Reshaping a nanobody against a MazG-like protein

Our target is a bacterial NTP pyrophosphohydrolase MazG-like domain-containing protein.

Target sequence: MVLELKKSPTLQDFQSYVRQMKQERGFNTTDKFYECCLFAEEAGEVISAVRKNAKGGSVGSGSAVSNVAEELADVFIYVCSLANMHGIDLEQAFRDKEEKNKLRTWKRL

Starting nanobody, numbered sequentially along the chain: EVQLVESGGGLVQPGGSLRLSCAASGRTSGIGVMAWFRQAPGQEREFVAGIAKSVSFTLYADSVRGRFTNSRDNSKNTLYLQMNSLRAEDTAVYYCAALVKLPSGTGGARDYEEYWGQGTLVTVSS

Backbone model:
């Protein structure tokens, strides 16, 4: 047993988990642009999974790996990975951005 | 497993053009990302260009943007790099890389296997 995630993890706990996972399963190169390509690929896989779900769900056993929940988890891993590569605390980044958004004037449609 | 074979390298004058090819063979279904890296003598490999298959997204390093065009032919499982307006600093061994998606469910780990070609030399010299 190598890695365990806490039962009620904080966002920092997820970022730490992803950092350790990458260290234990390292690749030959760890380039920020390369990671961006992976992030983009996983975002496309979410879109594909959403389209399949809208058409009446899974069509077979091979499609189980394309479900929306799994692809969202993959995207989240890359969000954490990119944040780690840039020394970003995701919780703080979210709070800062939302404070800026709250200062905007929004019209209801 | 996946095997990658680069070709198209050679000697070219500054301002010239070359087209590199990377042919993928073996278990090529599930390739999600293909990319070019280069390595000049005494330096670390650096990213040049990459393609994410699912969204037809292409990303370039700043040093080559506008001069290089990356493209993928899925029917032939081949990645191309069109290099125009070549400069002496583009001299390097160019490597093709591919990331092949594994079945999901690995507990938050990366779901990809990484494969590399053996490289092709590009020399830009008068």
């Amino acid at each position: 047993m190598v890695l365990e995630l806490k039962k009620s993890p904080t966002l920092q706990d997820f970022q730490s988990y992803v950092r350790q996972m990458k260290q234990e399963r390292g690749f030959n190169t760890t380039d920020k642009f390369y990671e961006c390509c992976l992030f983009a690929e996983e975002a496309g896989e979410v879109i594909s999974a959403v389209r399949k779900n809208a058409k009446g769900g899974s069509v077979g056993s091979g499609s189980a790996v394309s479900n929306v929940a799994e692809e969202l988890a993959d995207v989240f891993i890359y969000v954490c990975s990119l944040a780690n590569m840039h020394g970003i605390d995701l919780e703080q980044a979210f709070r800062d951005k939302e404070e800026k958004n709250k200062l905007r004037t929004w019209k209801r449609l | 497993e996946v095997q990658l074979v680069e070709s198209g390298g050679g000697l070219v004058q500054p301002g010239g053009s070359l087209r590199l090819s990377c042919a993928a063979s073996g278990r090529t279904s599930g390739i999600g990302v293909m990319a070019w890296f280069r390595q000049a003598p005494g330096q670390e490999r650096e990213f040049v260009a990459g393609i994410a298959k699912s969204v037809s997204f292409t990303l370039y390093a700043d040093s080559v943007r506008g001069r290089f065009t990356n493209s993928r032919d899925n029917s032939k499982n081949t990645l191309y790099l069109q290099m125009n307006s070549l400069r002496a600093e583009d001299t390097a061994v160019y490597y093709c890389a591919a990331l092949v998606k594994l079945p999901s469910g690995t507990g938050g780990a990366r779901d990809y296997e990484e494969y590399w070609g053996q490289g092709t030399l590009v020399t830009v010299s008068s």

Every structure and effect here comes from comparing computer predictions, and none is measured.

We begin with p.Gly32Asn, p.Ala35Trp and p.Ser104Thr, which may render the nanobody less potent in the predictions than our template, the best design so far. In the template, binder Ala35 in CDR1 lies against target Tyr34, and Ser104 in CDR3 hydrogen-bonds to target Glu70. The mutant has no reliable pose, so crowding by tryptophan is only a guess.

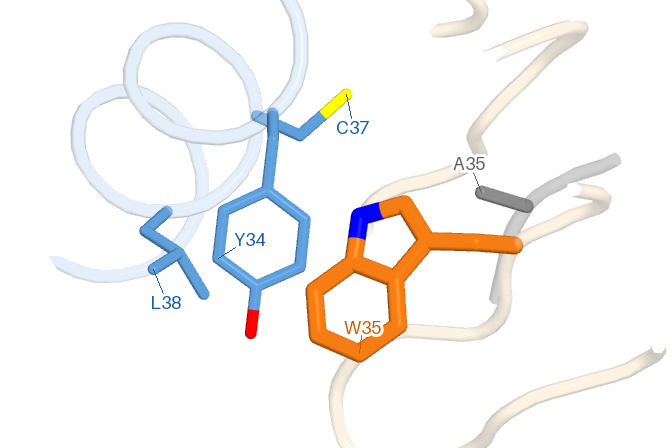
The p.Ala35Trp site with target Tyr34, Cys37 and Leu38, showing the old side chain in gray, the new in orange and the target's residues in blue. Throughout, dashed lines are the polar contacts of just the one model drawn; the text goes by what most predictions agree on, which may be fewer bonds.

It would seem that p.Ser104Lys with p.Asp111Gln, both in CDR3, leaves predicted affinity about where it was. Lys104 forms salt bridges with target Glu71 and Asp74, and Gln111 trades an uncomfortable closeness to Asp74 for contact with target Arg25 and Phe27. But binder Lys101 loses target Glu42 and Glu71 while gaining Glu41, so perhaps the charges merely swap partners. We keep the template.

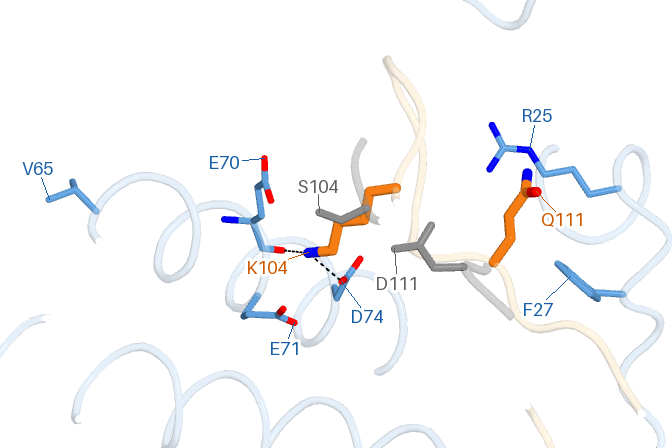
Replacements p.Ser104Lys and p.Asp111Gln with target Arg25, Phe27, Glu70, Glu71 and Asp74.

It seems that the mutant with p.Ala52Phe, p.Ser54Thr, p.Ala97Pro and p.Asp111Gly binds less strongly than the template in the model. In CDR2, Ala52 normally sits against target Ala40 and Glu41, while Ser54 hydrogen-bonds to Glu41. Extra bulk could disturb that fit, but without a dependable pose we cannot assign blame.

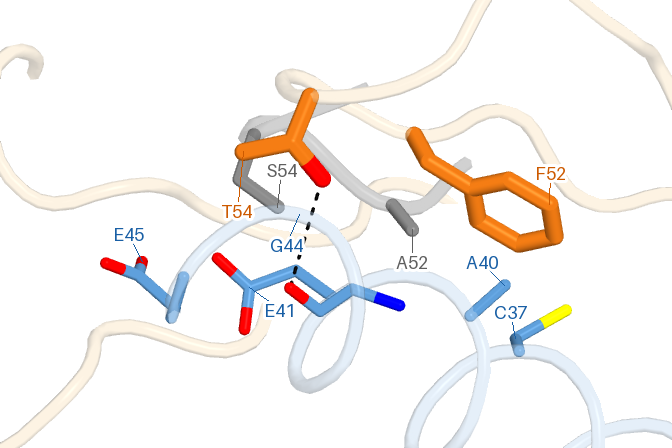
Replacements p.Ser54Thr and p.Ala52Phe with target Cys37, Ala40, Glu41 and Gly44.

Now p.Val55Thr and p.Ala109Pro may render the binder more potent, by prediction. Thr55 in CDR2 only grazes target Ala40, where valine made firm contact. In CDR3, Pro109 keeps alanine's contact with target Met21 and adds Ile77. Proline offers a nonpolar ring and a stiffer backbone, which might suit those hydrophobic side chains, though the replacements are not separated. This becomes the template.

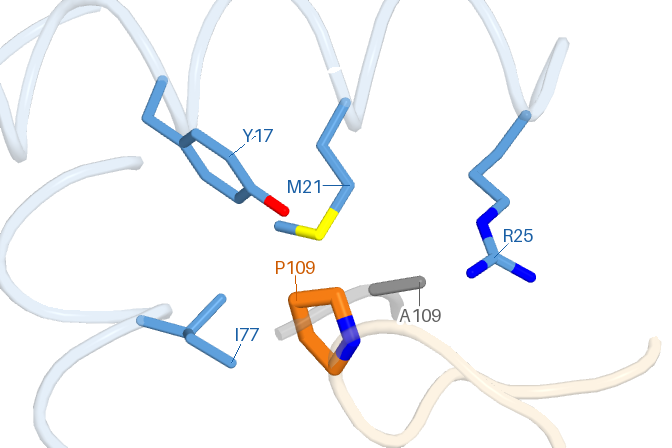
Replacement p.Ala109Pro with target Tyr17, Met21, Arg25 and Ile77.

It would seem that combining p.Ser29Asp, p.Pro109Ala and p.Asp111Phe leaves computed affinity lower. Position 29 has no lasting contact either way, and Ala109 gives up target Ile77. In the current template, Asp111 forms a salt bridge with target Arg25; phenylalanine exchanges that for packing against Arg25 and Phe27. Either loss could contribute.

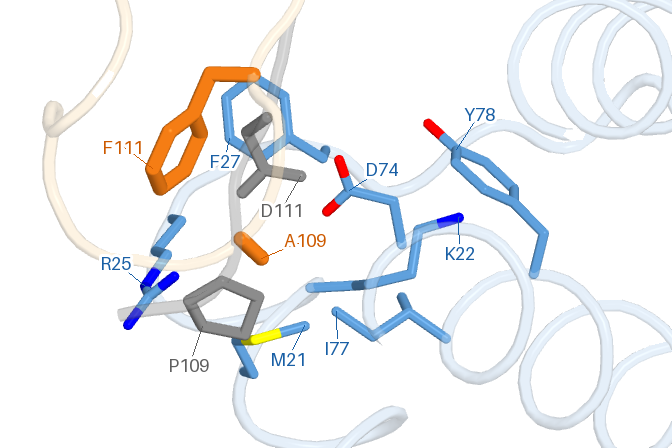
Replacements p.Pro109Ala and p.Asp111Phe with target Met21, Arg25, Phe27 and Ile77.

It seems that the p.Leu99His, p.Pro109Glu and p.Glu114Gln mutant is expected to bind about as strongly as the template. All lie in CDR3. His99 keeps target Leu38 but loses Tyr34, Glu109 lets go of target Met21 and Ile77, and position 114 moves its hydrogen bond from the target's Asn28 backbone to Thr29. The contacts do not explain why these losses cost so little. The template stays.

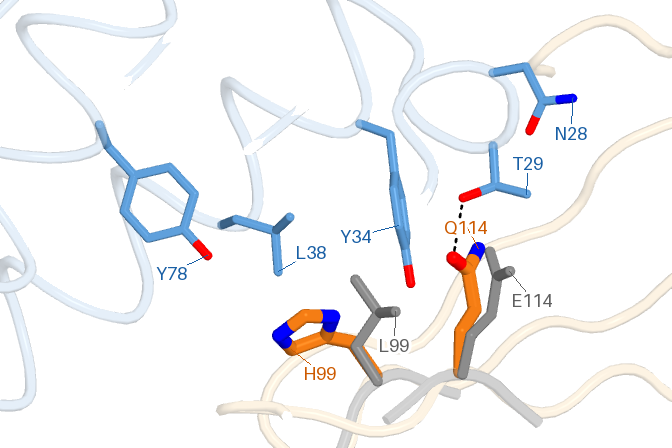
Replacements p.Glu114Gln and p.Leu99His with target Asn28, Thr29, Tyr34 and Leu38.

The pair p.Ser104His and p.Glu114Phe may render the binder far less potent in the model. His104 rests on target Glu70, which serine now only brushes. Phe114 lies against target Tyr34 but cannot make glutamate's hydrogen bond to the Asn28 backbone. Possibly this target loop prefers a polar neighbor, although histidine could share the responsibility.

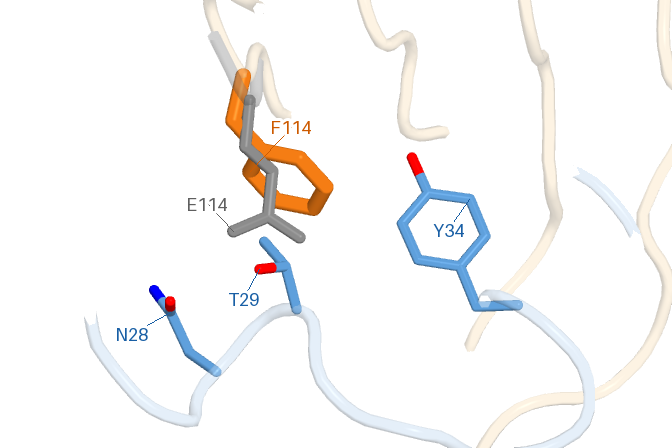
Replacement p.Glu114Phe with target Asn28, Thr29 and Tyr34.

It would seem that p.Lys101Tyr with p.Pro109Trp leaves predicted affinity lower. Trp109 spreads across target Met21, Lys22, Phe27 and Ile77, which looks attractive. But consider Lys101, whose positive charge pairs with target Glu42, Glu45, Glu71 and Asp74. Neutral tyrosine offers only a hydrogen bond to Glu42, and that loss may outweigh the added packing.

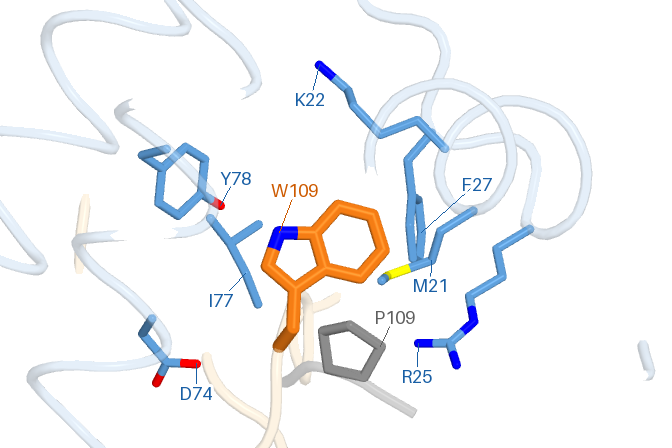
Replacement p.Pro109Trp with target Met21, Lys22, Phe27, Asp74 and Ile77.

It seems that the mutant carrying p.Gly32Ser, p.Ala52His, p.Tyr112Arg and p.Glu114Gly binds far less strongly, as modelled. No credible pose emerges. Notice what is removed: Tyr112 in CDR3 lays its ring against target Leu38 and Tyr78 and hydrogen-bonds to Glu42, a dual role arginine may struggle to fill. Position 52 also grows again, so the cause stays open.

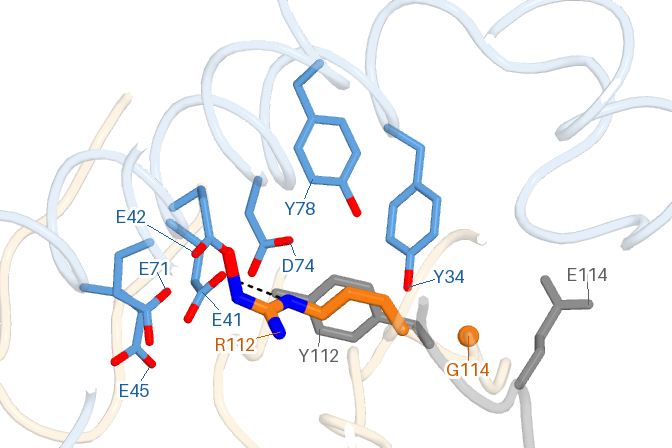
Replacements p.Tyr112Arg and p.Glu114Gly with target Tyr34, Glu42 and Tyr78.

Together, p.Gly32Arg, p.Gly50Ser, p.Ser104Glu and p.Asp111Gln may render the binder far less potent, by computation. The pose is too uncertain to read. In the template, Gly32 in CDR1 and Gly50 in CDR2 skim target Glu41 and Cys37 respectively, perhaps with little room to spare. Glu104 might also be repelled by target Glu70.

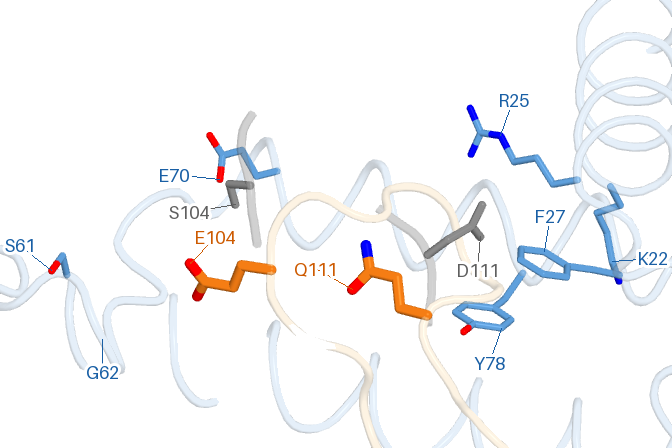
Replacements p.Asp111Gln and p.Ser104Glu with target Arg25, Phe27 and Glu70.

It would seem that p.Ser54Ala, p.Ser104Thr, p.Arg110Tyr and p.Asp111Lys leave modelled affinity lower. Ala54 keeps its backbone hydrogen bond to target Glu41, but loses those made by the serine hydroxyl. Thr104 has no stable partner, and Lys111 forfeits the salt bridge to target Arg25. Tyr110 reaches target Met21 and Ile77, where arginine had no steady contact, yet this apparently fails to compensate.

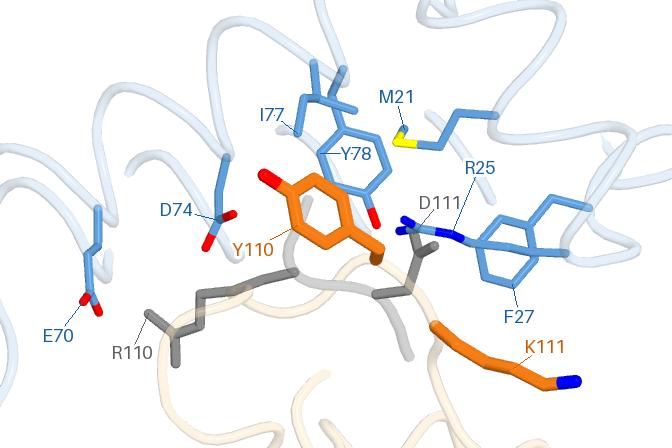
Replacements p.Arg110Tyr and p.Asp111Lys with target Met21, Arg25, Phe27 and Ile77.

It seems that the p.Gly32Leu, p.Ser54Glu and p.Phe57Val mutant binds far less strongly in the prediction. We have no trustworthy pose, so we reason from the template. Glutamate would put a negative charge where Ser54 hydrogen-bonds to target Glu41, leucine adds bulk near that same residue, and valine removes the CDR2 ring that covers target Ala40.

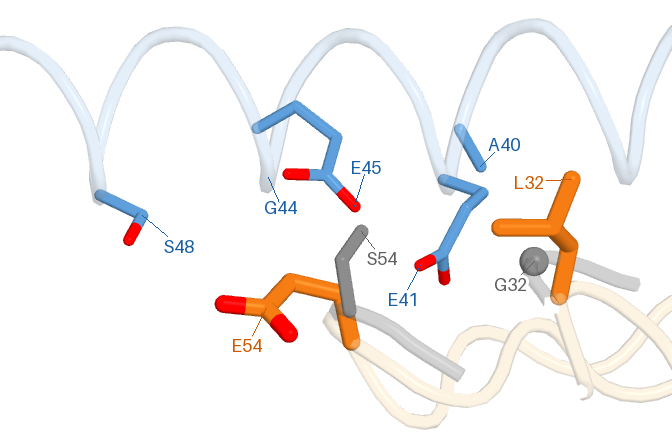
Replacements p.Ser54Glu and p.Gly32Leu with target Ala40, Glu41, Gly44 and Glu45.

Next, p.Val33Trp and p.Gly50Leu may render the binder far less potent, as computed. Val33 in CDR1 nestles against target Tyr34, Cys37 and Leu38, and Gly50 also lies by Cys37. Both replacements add volume over the same helix. The model cannot place this mutant with confidence, and overcrowding is a reasonable inference.

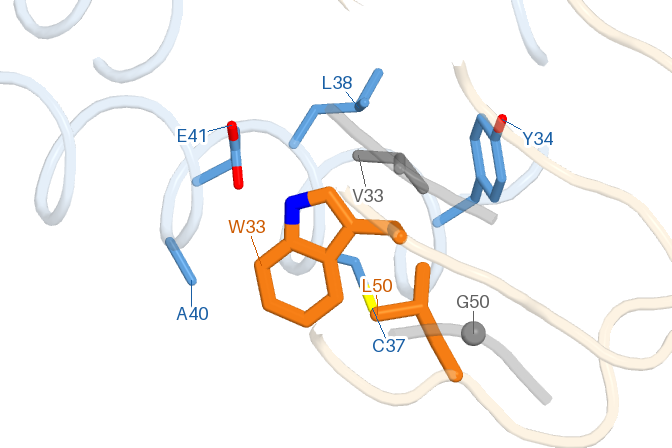
Replacements p.Val33Trp and p.Gly50Leu with target Tyr34, Cys37 and Leu38.

It would seem that p.Gly32Asp, p.Ser104Tyr, p.Gly108Asp and p.Pro109Gly leave expected affinity lower. Asp32 touches target Glu41, but brings a negative charge close to it and to target Glu42 and Glu45, which is probably unwelcome. In CDR3, Tyr104 and Asp108 find no lasting partner, and Gly109 loses target Met21 and Ile77.

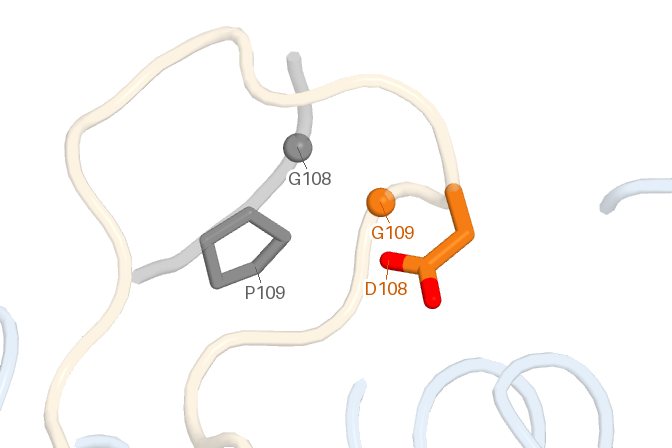
Replacements p.Pro109Gly and p.Gly108Asp, with the old binder laid onto the new pose and no target residue near enough to draw.

It seems that the mutant with p.Leu99Pro, p.Pro109Gln and p.Asp111Gln binds about as strongly as the template in the model. Pro99 preserves leucine's contacts with target Tyr34 and Leu38. Both glutamines merely brush target Arg25, so the proline packing at 109 and the salt bridge at 111 appear dispensable here. Binder Val33 and Leu59 regain target Glu41 and Cys37 respectively, perhaps compensating. We retain the template.

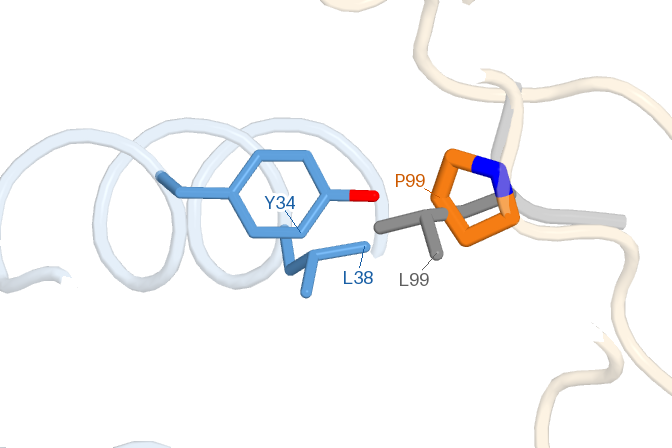
Replacement p.Leu99Pro with target Tyr34 and Leu38.

The replacements p.Gly32Ala, p.Leu99Thr and p.Leu102Asn may render the binder more potent, by prediction. Ala32 sets a small, uncharged methyl against target Glu41. Thr99 still touches target Leu38 and now hydrogen-bonds to Tyr34 through both backbone and side chain, while position 102 in CDR3 stays without a steady partner. The new bonds are a plausible source of the gain, which comes even though binder Lys101 loses its bridges to target Glu42, Glu71 and Asp74. We adopt this mutant as the template.

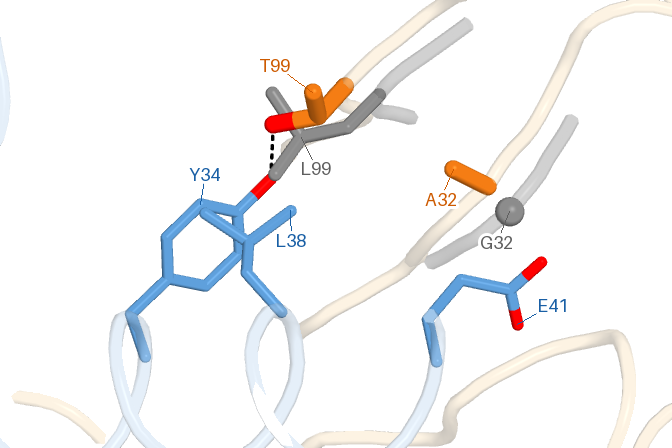
Replacements p.Leu99Thr and p.Gly32Ala with target Tyr34, Leu38 and Glu41.

It would seem that p.Gly30Ser, p.Lys53Trp, p.Thr55Ile and p.Glu114Gln leave predicted affinity higher. Ser30 in CDR1, like the glycine, makes no stable contact. Trp53 in CDR2 keeps the hydrogen bond to target Glu41, which uses the binder's backbone. Ile55 restores nonpolar packing on target Ala40, while Gln114 stays against target Phe27 but drops the bond to Asn28. Isoleucine may help, but the contacts do not clearly explain the gain. All these replacements are carried forward.

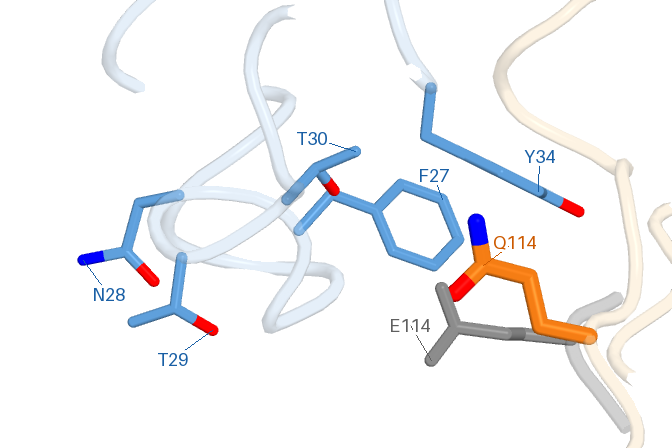
Replacement p.Glu114Gln with target Phe27, Asn28, Thr29 and Tyr34.

That mutant is our best overall, with a confidently modelled interface and far better predicted binding than the start. It carries p.Gly30Ser, p.Gly32Ala, p.Lys53Trp, p.Val55Ile, p.Leu99Thr, p.Leu102Asn, p.Ala109Pro and p.Glu114Gln.

Its sequence is: EVQLVESGGGLVQPGGSLRLSCAASGRTSSIAVMAWFRQAPGQEREFVAGIAWSISFTLYADSVRGRFTNSRDNSKNTLYLQMNSLRAEDTAVYYCAATVKNPSGTGGPRDYEQYWGQGTLVTVSS

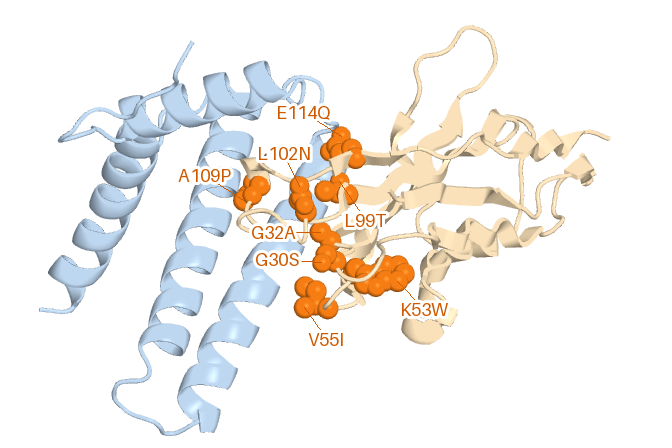
The whole final complex, with the target pale blue, the binder pale orange and side chains that differ from the start as orange spheres.

So what does this target want? The predictions favor a close fit along its helix from Phe33 to Glu45. Binder Val33, Ala35, Leu59 and framework Phe37 and Phe47 supply nonpolar cover around target Phe33, Tyr34, Cys37 and Leu38, with Thr99 adding hydrogen bonds to Tyr34. Binder Ala52, Ile55 and Phe57 cover target Ala40, while the Ser54 hydroxyl and the backbone at 53 and 54 hold target Glu41.

In CDR3, they favor a positive Lys101 beside target Glu45, and Tyr112 for both target Leu38 and Glu42. Pro109 ends up against target Asp74, Ile77 and Tyr78, though other residues can be tolerated there. Binder Arg110 engages target Tyr17, Met21 and Arg25, and position 114 fares best as glutamine or glutamate beside target Phe27.

The predictions disfavor bulk at binder positions 33, 35, 50 and 52, anything beyond alanine at 32, loss of Ser54, and negative charge facing the target's glutamates. Because every mutant combines replacements, these are inferred preferences, and none is a rule established for a single residue.